Interviewer: The target is VHS1022 protein: MFNVQIINARNLAKKGANLVSTAQINNANRETLESVVKLADRAQELYAIVKESEGGEIPANIKSFIRNADNLRKDYSARAIDPAYSRPERATFETLGNDLSVIVRLAAEIK

The starting antibody Fv, numbered sequentially along each chain, is: VH: EVQLVESGGGLVKPGGSLKLSCAASGFYFDLFAMSWVRQSPEKRLEWVAEVDKDGSNKYYPDTLTGRFTISRDNAKNTLYLEMTSLRSEDTAMYYCASFERALDYWGQGTLVTVSA VL: DIVMTQSPSSLAVSVGEKVTMSCRSSQSLRSRNFFDDALAWFQQKPGQSPKMLIYWGDSRASGVPDRFTGSGSGTDFTLTISSVQAEDLAVYYCKQISYPQTFGGGTKLEIK

A model of the two together, with the target as the first chain:
């Protein structure tokens, strides 16, 4: 019998890894890359905790993770339409913001 | 454009020493752990060393511990491998690499030949 | 050390054919501190450095075509190429990322 919490935490960690990959491929600036790397590392820690407990325990840091991911999502969504950024930069922020929307939703499903 | 360029390989006698360098560009080097991987003439790949992003933790297979030292200088975007007490079985192409997350970067390698 | 055994050592197929190749570990690769099956697959084309295709057993690396699929768990892992292309001529290596990290001996794919 599959444990839904383990599956959700694994998918969250995969989305975090892909977020970093997207940021690097699109030449995101240092600030952006540092933020997504930190978020991806936290998603990996969440998965390790959920996997070790066999899905029986909600990680203590899940609420702060969701808050941080949602703050990044809001920031990048705003930068995606900010004319101070170039067209390629805005496209990158739009993609990252969309990916972060999925990350926030997946994290919320971990109770 | 990400580039990893190794240098410092060459011909050395058994018991000798070499120090390899890897110049990194095109990415934020100090955000990534770095590794050395070697490929023998028989095309076997072997992990040689890894160092975390700030240089504080270094990892080696037991068979190489004490002979090889990995280090990094983040101000110069450069990775190093110091090799001592070299043996013929250390003959290989030495690659600088990073395996962070869903991406990998590799250099083209520098050849080390250990023979009398 | 965890020994990684790949099979077959080589195979030849025609363009468009499905290919499977195997990697087996001497110990289970499941780890409390890593994702499922700390395993990656690498492709090395002639004269080139290796390139990662799959990480964490089944997750496709960025830019890798969807014809490449990683599967398996525990001790038995498979790389599948659903429709081989001419540019897939390479040696394929598996690697486990627990300490010490170790590679398999490789599978050479040739195109008929």
């Amino acid at each position: 019998m599959f444990n839904v919490q383990i599956i959700n935490a694994r998918n969250l960690a995969k989305k975090g890894a892909n977020l970093v990959s997207t940021a690097q491929i699109n030449n995101a600036n240092r600030e952006t890359l540092e933020s997504v790397v930190k978020l991806a590392d936290r998603a990996q820690e969440l998965y390790a905790i959920v996997k070790e407990s066999e899905g029986g325990e909600i990680p203590a840091n899940i609420k702060s993770f969701i808050r941080n991911a949602d703050n990044l999502r809001k920031d990048y969504s705003a930068r995606a339409i900010d004319p101070a950024y170039s067209r390629p930069e805005r496209a990158t922020f739009e993609t990252l913001g969309n990916d972060l929307s999925v990350i926030v939703r997946l994290a919320a499903e971990i109770k | 454009e990400v580039q990893l360029v190794e240098s410092g390989g060459g011909l050395v006698k058994p018991g000798g020493s070499l120090k390899l360098s890897c110049a990194a560009s095109g990415f934020y080097f100090d955000l990534f752990a770095m590794s050395w991987v070697r490929q023998s003439p028989e095309k076997r790949l072997e992990w040689v060393a890894e160092v975390d992003k700030d240089g504080s933790n270094k990892y080696y297979p037991d068979t190489l511990t004490g002979r090889f030292t990995i280090s990094r200088d983040n101000a110069k975007n450069t990775l190093y491998l110091e090799m001592t007490s070299l043996r013929s079985e250390d003959t290989a192409m030495y690659y600088c690499a990073s395996f962070e997350r869903a991406l990998d970067y590799w250099g083209q390698g520098t050849l080390v030949t250990v023979s009398a | 050390d965890i020994v990684m055994t790949q099979s077959p050592s080589s195979l030849a197929v025609s363009v468009g054919e499905k290919v499977t190749m195997s990697c087996r570990s001497s110990q289970s690769l499941r780890s409390r501190n890593f994702f499922d099956d700390a395993l990656a697959w690498f492709q090395q084309k002639p004269g080139q450095s290796p390139k990662m295709l799959i990480y964490w057993g089944d997750s496709r690396a960025s830019g890798v075509p969807d014809r490449f699929t990683g599967s398996g768990s525990g001790t038995d892992f498979t790389l599948t190429i659903s429709s081989v292309q001419a540019e897939d001529l390479a040696v394929y290596y598996c690697k486990q990322i627990s300490y010490p990290q170790t590679f398999g001996g490789g599978t050479k794919l040739e195109i008929k």

Designer: All structures and binding effects here are computed predictions, not measurements.

Interviewer: What happens with heavy Tyr28→Arg and light Asp36→Pro?

Designer: They are predicted to weaken binding greatly. Heavy Tyr28 lies against target Asn29, Arg30 and Leu33 and hydrogen-bonds to the Arg30 backbone, while light Asp36 bonds to target Tyr47 and Lys51. The variant has no reliable placement, so its contacts are unknown.

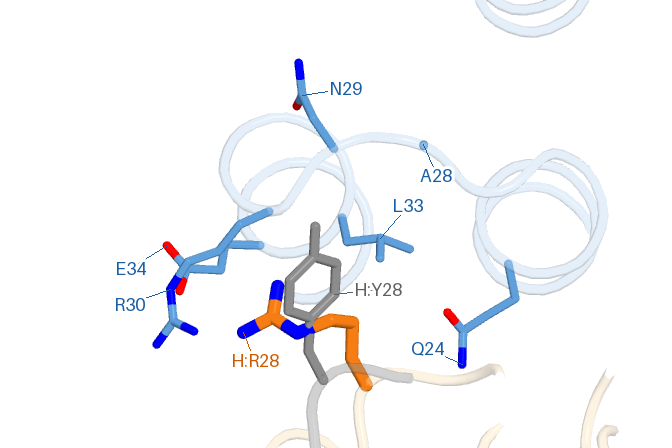
Heavy Tyr28→Arg, with the old side chain gray, the new orange, and target residues including Asn29, Arg30 and Leu33 blue. In every panel, a dashed line is a polar contact in that particular model; the text follows the consensus of the predictions, so the two can differ.

Interviewer: And heavy Asp30→Lys with light Ser59→Arg?

Designer: That scores far below the start, with no dependable pose. Heavy Asp30 originally forms a salt bridge with target Arg30, and light Ser59 grazes target Lys14. Both substitutions put positive charge near positive charge, so repulsion is plausible.

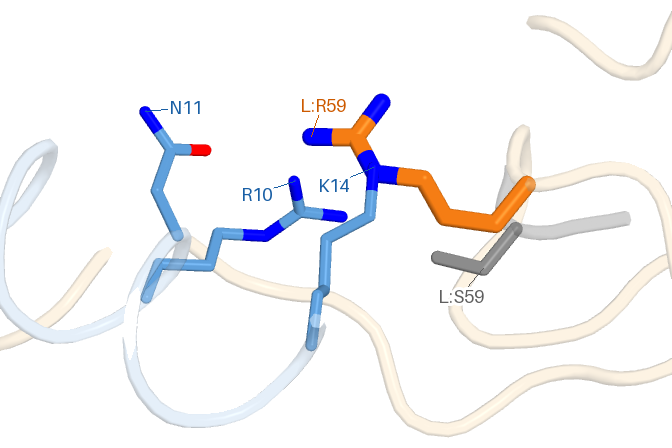
Light Ser59→Arg, overlaid on the earlier pose, near target Arg10 and Lys14.

Interviewer: What about heavy Tyr28→Asp and light Asp36→Val?

Designer: The modelled interaction gets much weaker, and no clear pose emerges. Aspartate probably cannot replace the ring against target Leu33, and valine cannot pair with target Lys51, but their effects are not separated.

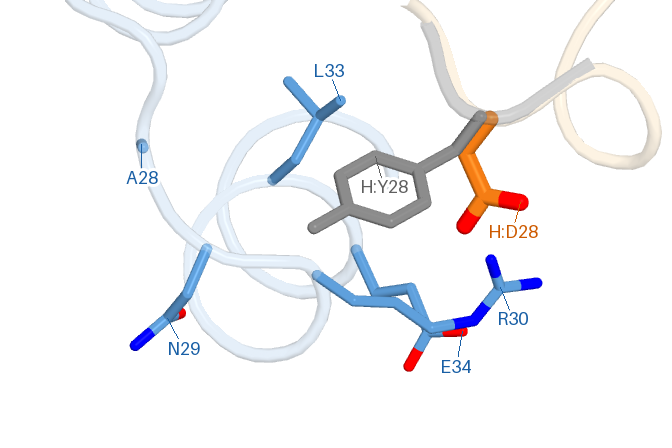
Heavy Tyr28→Asp, overlaid on the earlier pose, near target Arg30 and Leu33.

Interviewer: How do light Phe34→Lys, Asp36→Gly and Ser59→Ala fare?

Designer: They score about level with the start, which remains the parent sequence. Light Gly36 gives up the bonds to target Tyr47 and Lys51, while light Lys34 settles against target Ala48 and light Ala59 against target Lys14. Those bonds seem dispensable, or else compensated.

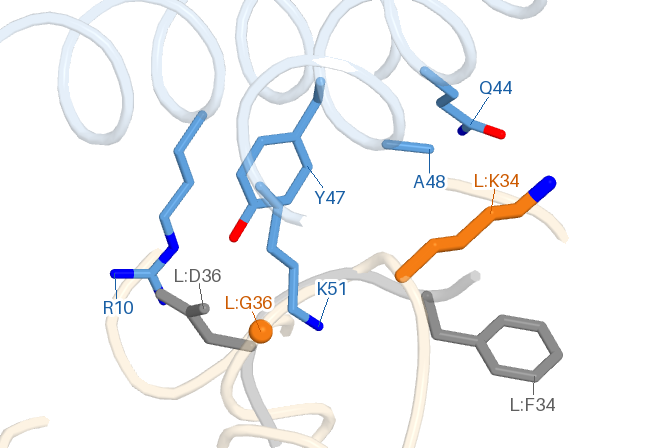
Light Phe34→Lys and Asp36→Gly with target Tyr47, Ala48 and Lys51.

Interviewer: What of heavy Leu31→Asn with light Ser59→Ile?

Designer: The calculation strongly disfavors them and finds no convincing pose. Heavy Leu31 normally rests on target Leu33 and Glu34, where polar asparagine may fit poorly. Branched isoleucine near target Lys14 could also contribute.

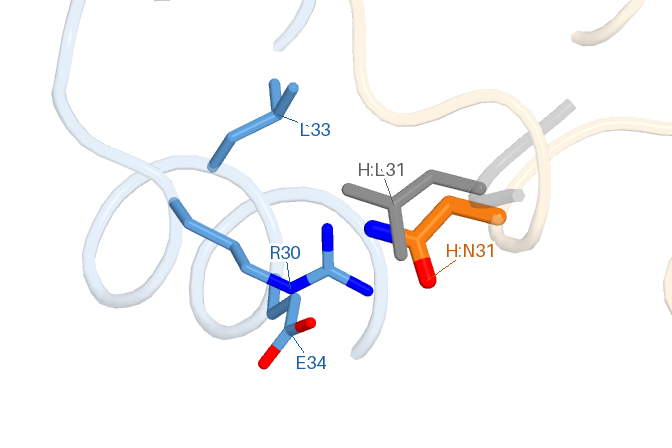
Heavy Leu31→Asn with target Arg30, Leu33 and Glu34.

Interviewer: And heavy Asp30→Gly with light Phe35→Pro?

Designer: This variant is predicted to bind better and becomes the parent sequence. Light Phe35 meets target Ala13, Gln44 and Tyr47, whereas the proline meets target Phe2, Ile6 and Arg10. The salt bridges from heavy 30 to target Arg30 and light Asp36 to target Lys51 disappear. New ones join heavy Lys53 to target Asp41 and light Asp37 to target Arg10, and heavy Leu103 reaches target Ile25. Proline restricts a backbone and glycine loosens it, so either might help reseat the antibody.

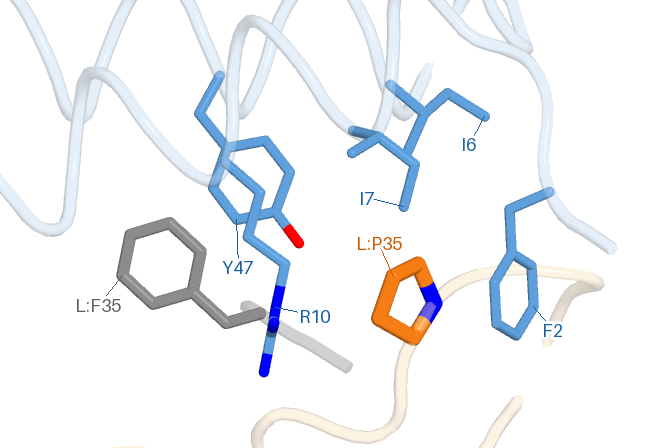
Light Phe35→Pro, with the old binder overlaid on the new pose, near target Phe2, Ile6 and Arg10.

Interviewer: From there, what do light Arg32→Ser and Pro35→Leu do?

Designer: Predicted binding is far worse, and the placement becomes uncertain. Serine cannot keep light Arg32's salt bridge to target Glu54, and leucine may lose the loop shape that sets proline against target Phe2, Ile6 and Arg10.

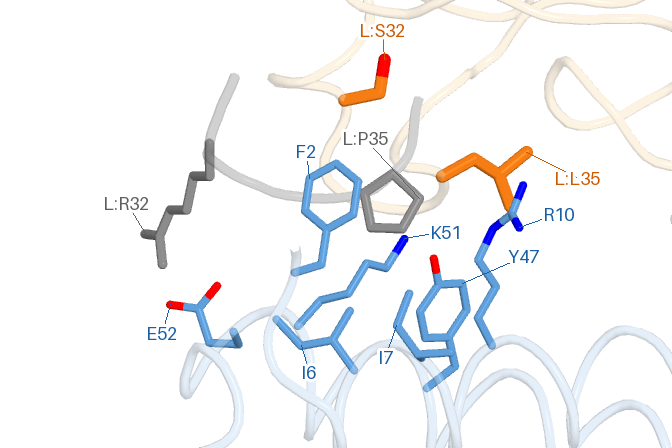
Light Pro35→Leu and Arg32→Ser, overlaid on the earlier pose, near target Phe2, Arg10 and Lys51.

Interviewer: How about heavy Arg101→Lys with light Tyr55→Trp and Asp58→Glu?

Designer: Predicted binding is essentially unchanged, so the parent sequence stays. Heavy Lys101 still pairs with target Asp41, and light Glu58 with target Arg10 and Lys14, suggesting that charge matters more than exact shape. Light Trp55 sits more snugly on target Lys14, Ala17 and Asn18, but losses elsewhere, including heavy Lys53's salt bridge, may offset that.

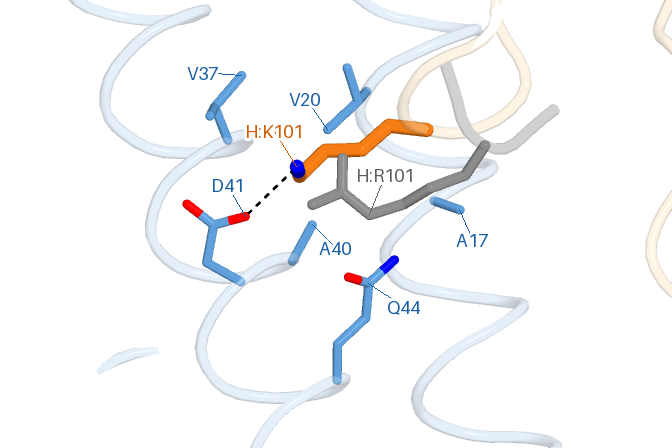
Heavy Arg101→Lys with target Val20, Ala40 and Asp41.

Interviewer: What comes of light Pro35→Lys, Asp37→Tyr and Tyr55→Asp?

Designer: They score far below the parent sequence, without a trustworthy pose. Tyrosine lacks the charge that links light Asp37 to target Arg10 and Lys51, and lysine replacing proline may repel that same arginine. Light Tyr55, a framework residue, only skims the target beforehand, so its contacts explain little.

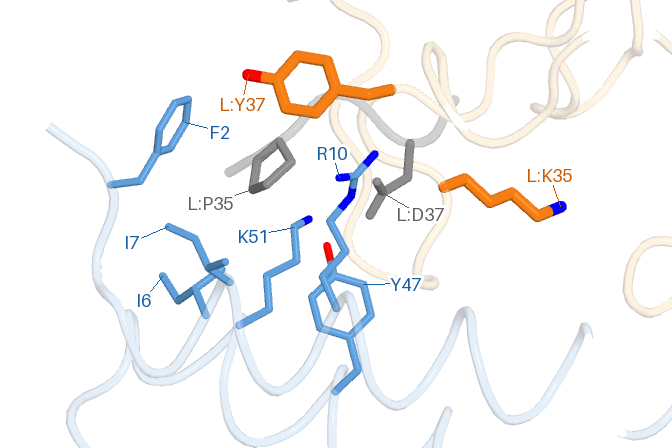
Light Asp37→Tyr and Pro35→Lys with target Arg10, Tyr47 and Lys51.

Interviewer: And heavy Tyr28→Gly with heavy Leu103→Gly?

Designer: The modelled interaction gets far weaker, leaving no settled pose. Glycine removes both the ring lying on target Asn29, Arg30 and Leu33 and the leucine covering target Ser21, Gln24 and Ile25. Lost packing is a likely cause.

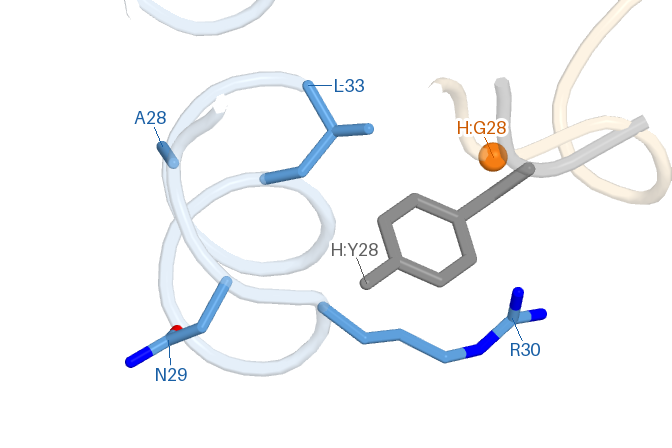
Heavy Tyr28→Gly with target Asn29, Arg30 and Leu33.

Interviewer: What about heavy Tyr28→Pro and light Trp56→Leu?

Designer: This round is heavily disfavored by the calculation, and the new contacts are unresolved. Light Trp56 spreads across target Arg10, Ala13, Lys14, Gln44 and Tyr47, probably too broad a surface for leucine. Heavy Tyr28 again loses its ring, though always alongside another substitution.

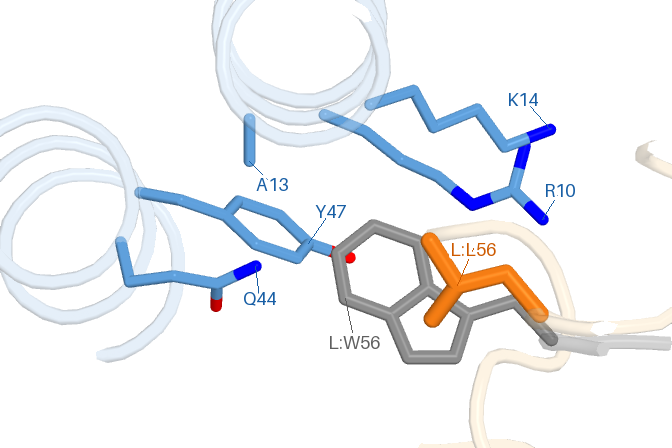
Light Trp56→Leu with target Arg10, Lys14 and Tyr47.

Interviewer: How do light Arg32→Lys and Asp36→Gly compare?

Designer: They are predicted to strengthen binding, and both enter the parent sequence. Light 32 trades its bridge to target Glu54 for glancing contact with target Tyr47 and Ala48. Light 36, previously without lasting contact, now brushes target Arg10 and Tyr47. The benefit may be indirect: heavy Arg101 gains a hydrogen bond to target Gln44, light Pro35 gains a backbone one with target Arg10, and heavy Leu31 meets target Arg30, although heavy Lys53 loses its bridge.

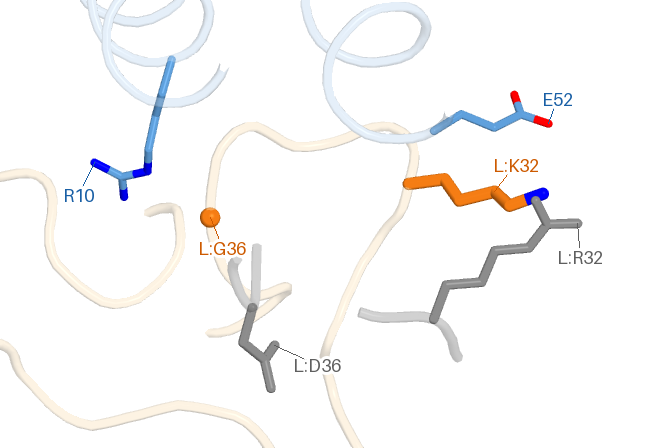
Light Arg32→Lys and Asp36→Gly, with the old binder overlaid on the new pose, near target Arg10 and Glu52.

Interviewer: What follows from heavy Arg101→Phe, heavy Asp104→Asn and light Arg30→Glu?

Designer: The variant is predicted to bind worse. Heavy Phe101 finds target Val20, Val37 and Ala40 but forfeits arginine's bonds to target Asp41 and Gln44, and heavy Leu103 slips off target Ser21 and Ile25. Those losses apparently outweigh light Glu30's new bridge to target Lys51. Heavy 104 makes no consistent contact either way.

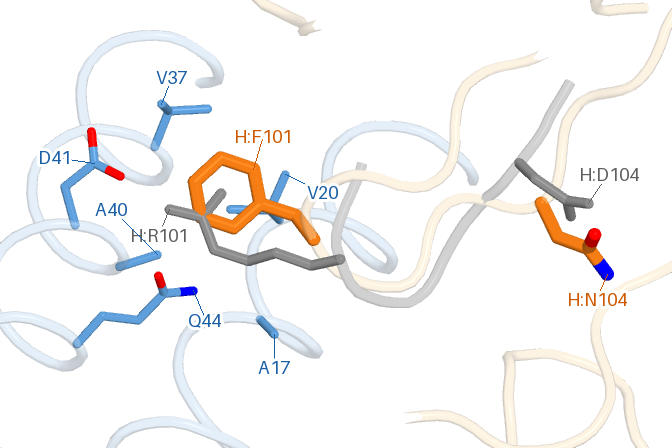
Heavy Arg101→Phe and Asp104→Asn with target Val20, Val37 and Asp41.

Interviewer: And heavy Phe27→Ile, Gly30→Asp and Ala102→Gly?

Designer: The modelled interaction gets stronger, making this the parent sequence. Heavy Asp30 restores the salt bridge to target Arg30, while heavy Leu31 loses its contact there. Heavy 27 still only grazes target Gln24, and heavy 102 keeps just a faint touch on target Ser21. The bridge is a plausible reason, but this round does not isolate it.

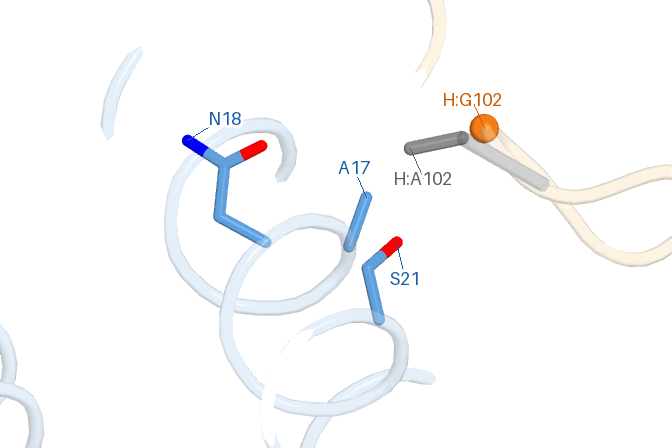
Heavy Ala102→Gly with target Ala17, Asn18 and Ser21.

Interviewer: What about heavy Leu103→Trp with light Asn33→Phe and Asp58→Lys?

Designer: They score far below the parent sequence. Light Lys58 loses aspartate's bridges to target Arg10 and Lys14, which probably repel it. Heavy Trp103 keeps target Ser21 and Gln24 but misses Ile25. Light Phe33 fits more closely against target Gln44 and Ala48, apparently without compensating.

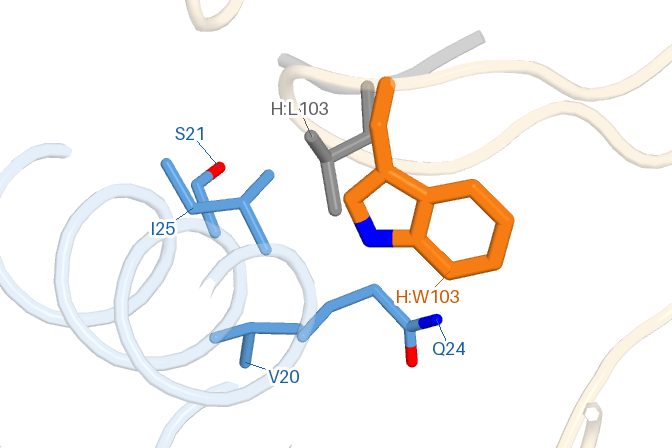
Heavy Leu103→Trp with target Ser21, Gln24 and Ile25.

Interviewer: Which design comes out best overall?

Designer: The one carrying heavy Phe27→Ile and Ala102→Gly with light Arg32→Lys, Phe35→Pro and Asp36→Gly. It is predicted to bind far better than the start, with moderate confidence in its interface.

Its sequence is: VH: EVQLVESGGGLVKPGGSLKLSCAASGIYFDLFAMSWVRQSPEKRLEWVAEVDKDGSNKYYPDTLTGRFTISRDNAKNTLYLEMTSLRSEDTAMYYCASFERGLDYWGQGTLVTVSA VL: DIVMTQSPSSLAVSVGEKVTMSCRSSQSLRSKNFPGDALAWFQQKPGQSPKMLIYWGDSRASGVPDRFTGSGSGTDFTLTISSVQAEDLAVYYCKQISYPQTFGGGTKLEIK

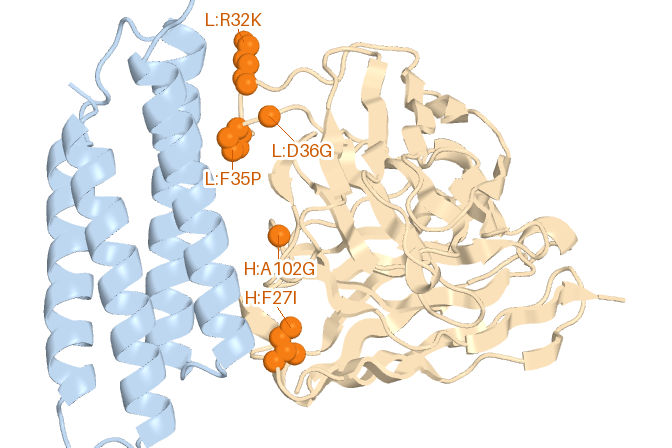
The final complex, with the target pale blue, the binder pale orange and side chains differing from the start as orange spheres.

Interviewer: What does this target want from a binder?

Designer: The predictions favor complementary charges: a positive residue at heavy 101 for target Asp41, an acid at light 58 for target Arg10 and Lys14, and probably aspartate at heavy 30 for target Arg30, though that bridge is not essential. In the best model, light Lys32 also pairs with target Glu52.

For packing, they favor aromatic heavy Tyr28 and aliphatic heavy Leu31 around target Leu33, heavy Leu103 against target Ser21, Gln24 and Ile25, and the broad ring of light Trp56 over target Lys14, Ala17 and Gln44. Light Pro35, followed by glycine, ends up against target Arg10, Ala13 and Tyr47.

They disfavor stripping those packing side chains, removing the charge at heavy 101, or adding positive charge beside target Arg10, Lys14 or Arg30. Because every round combines substitutions, each single-position preference remains an inference.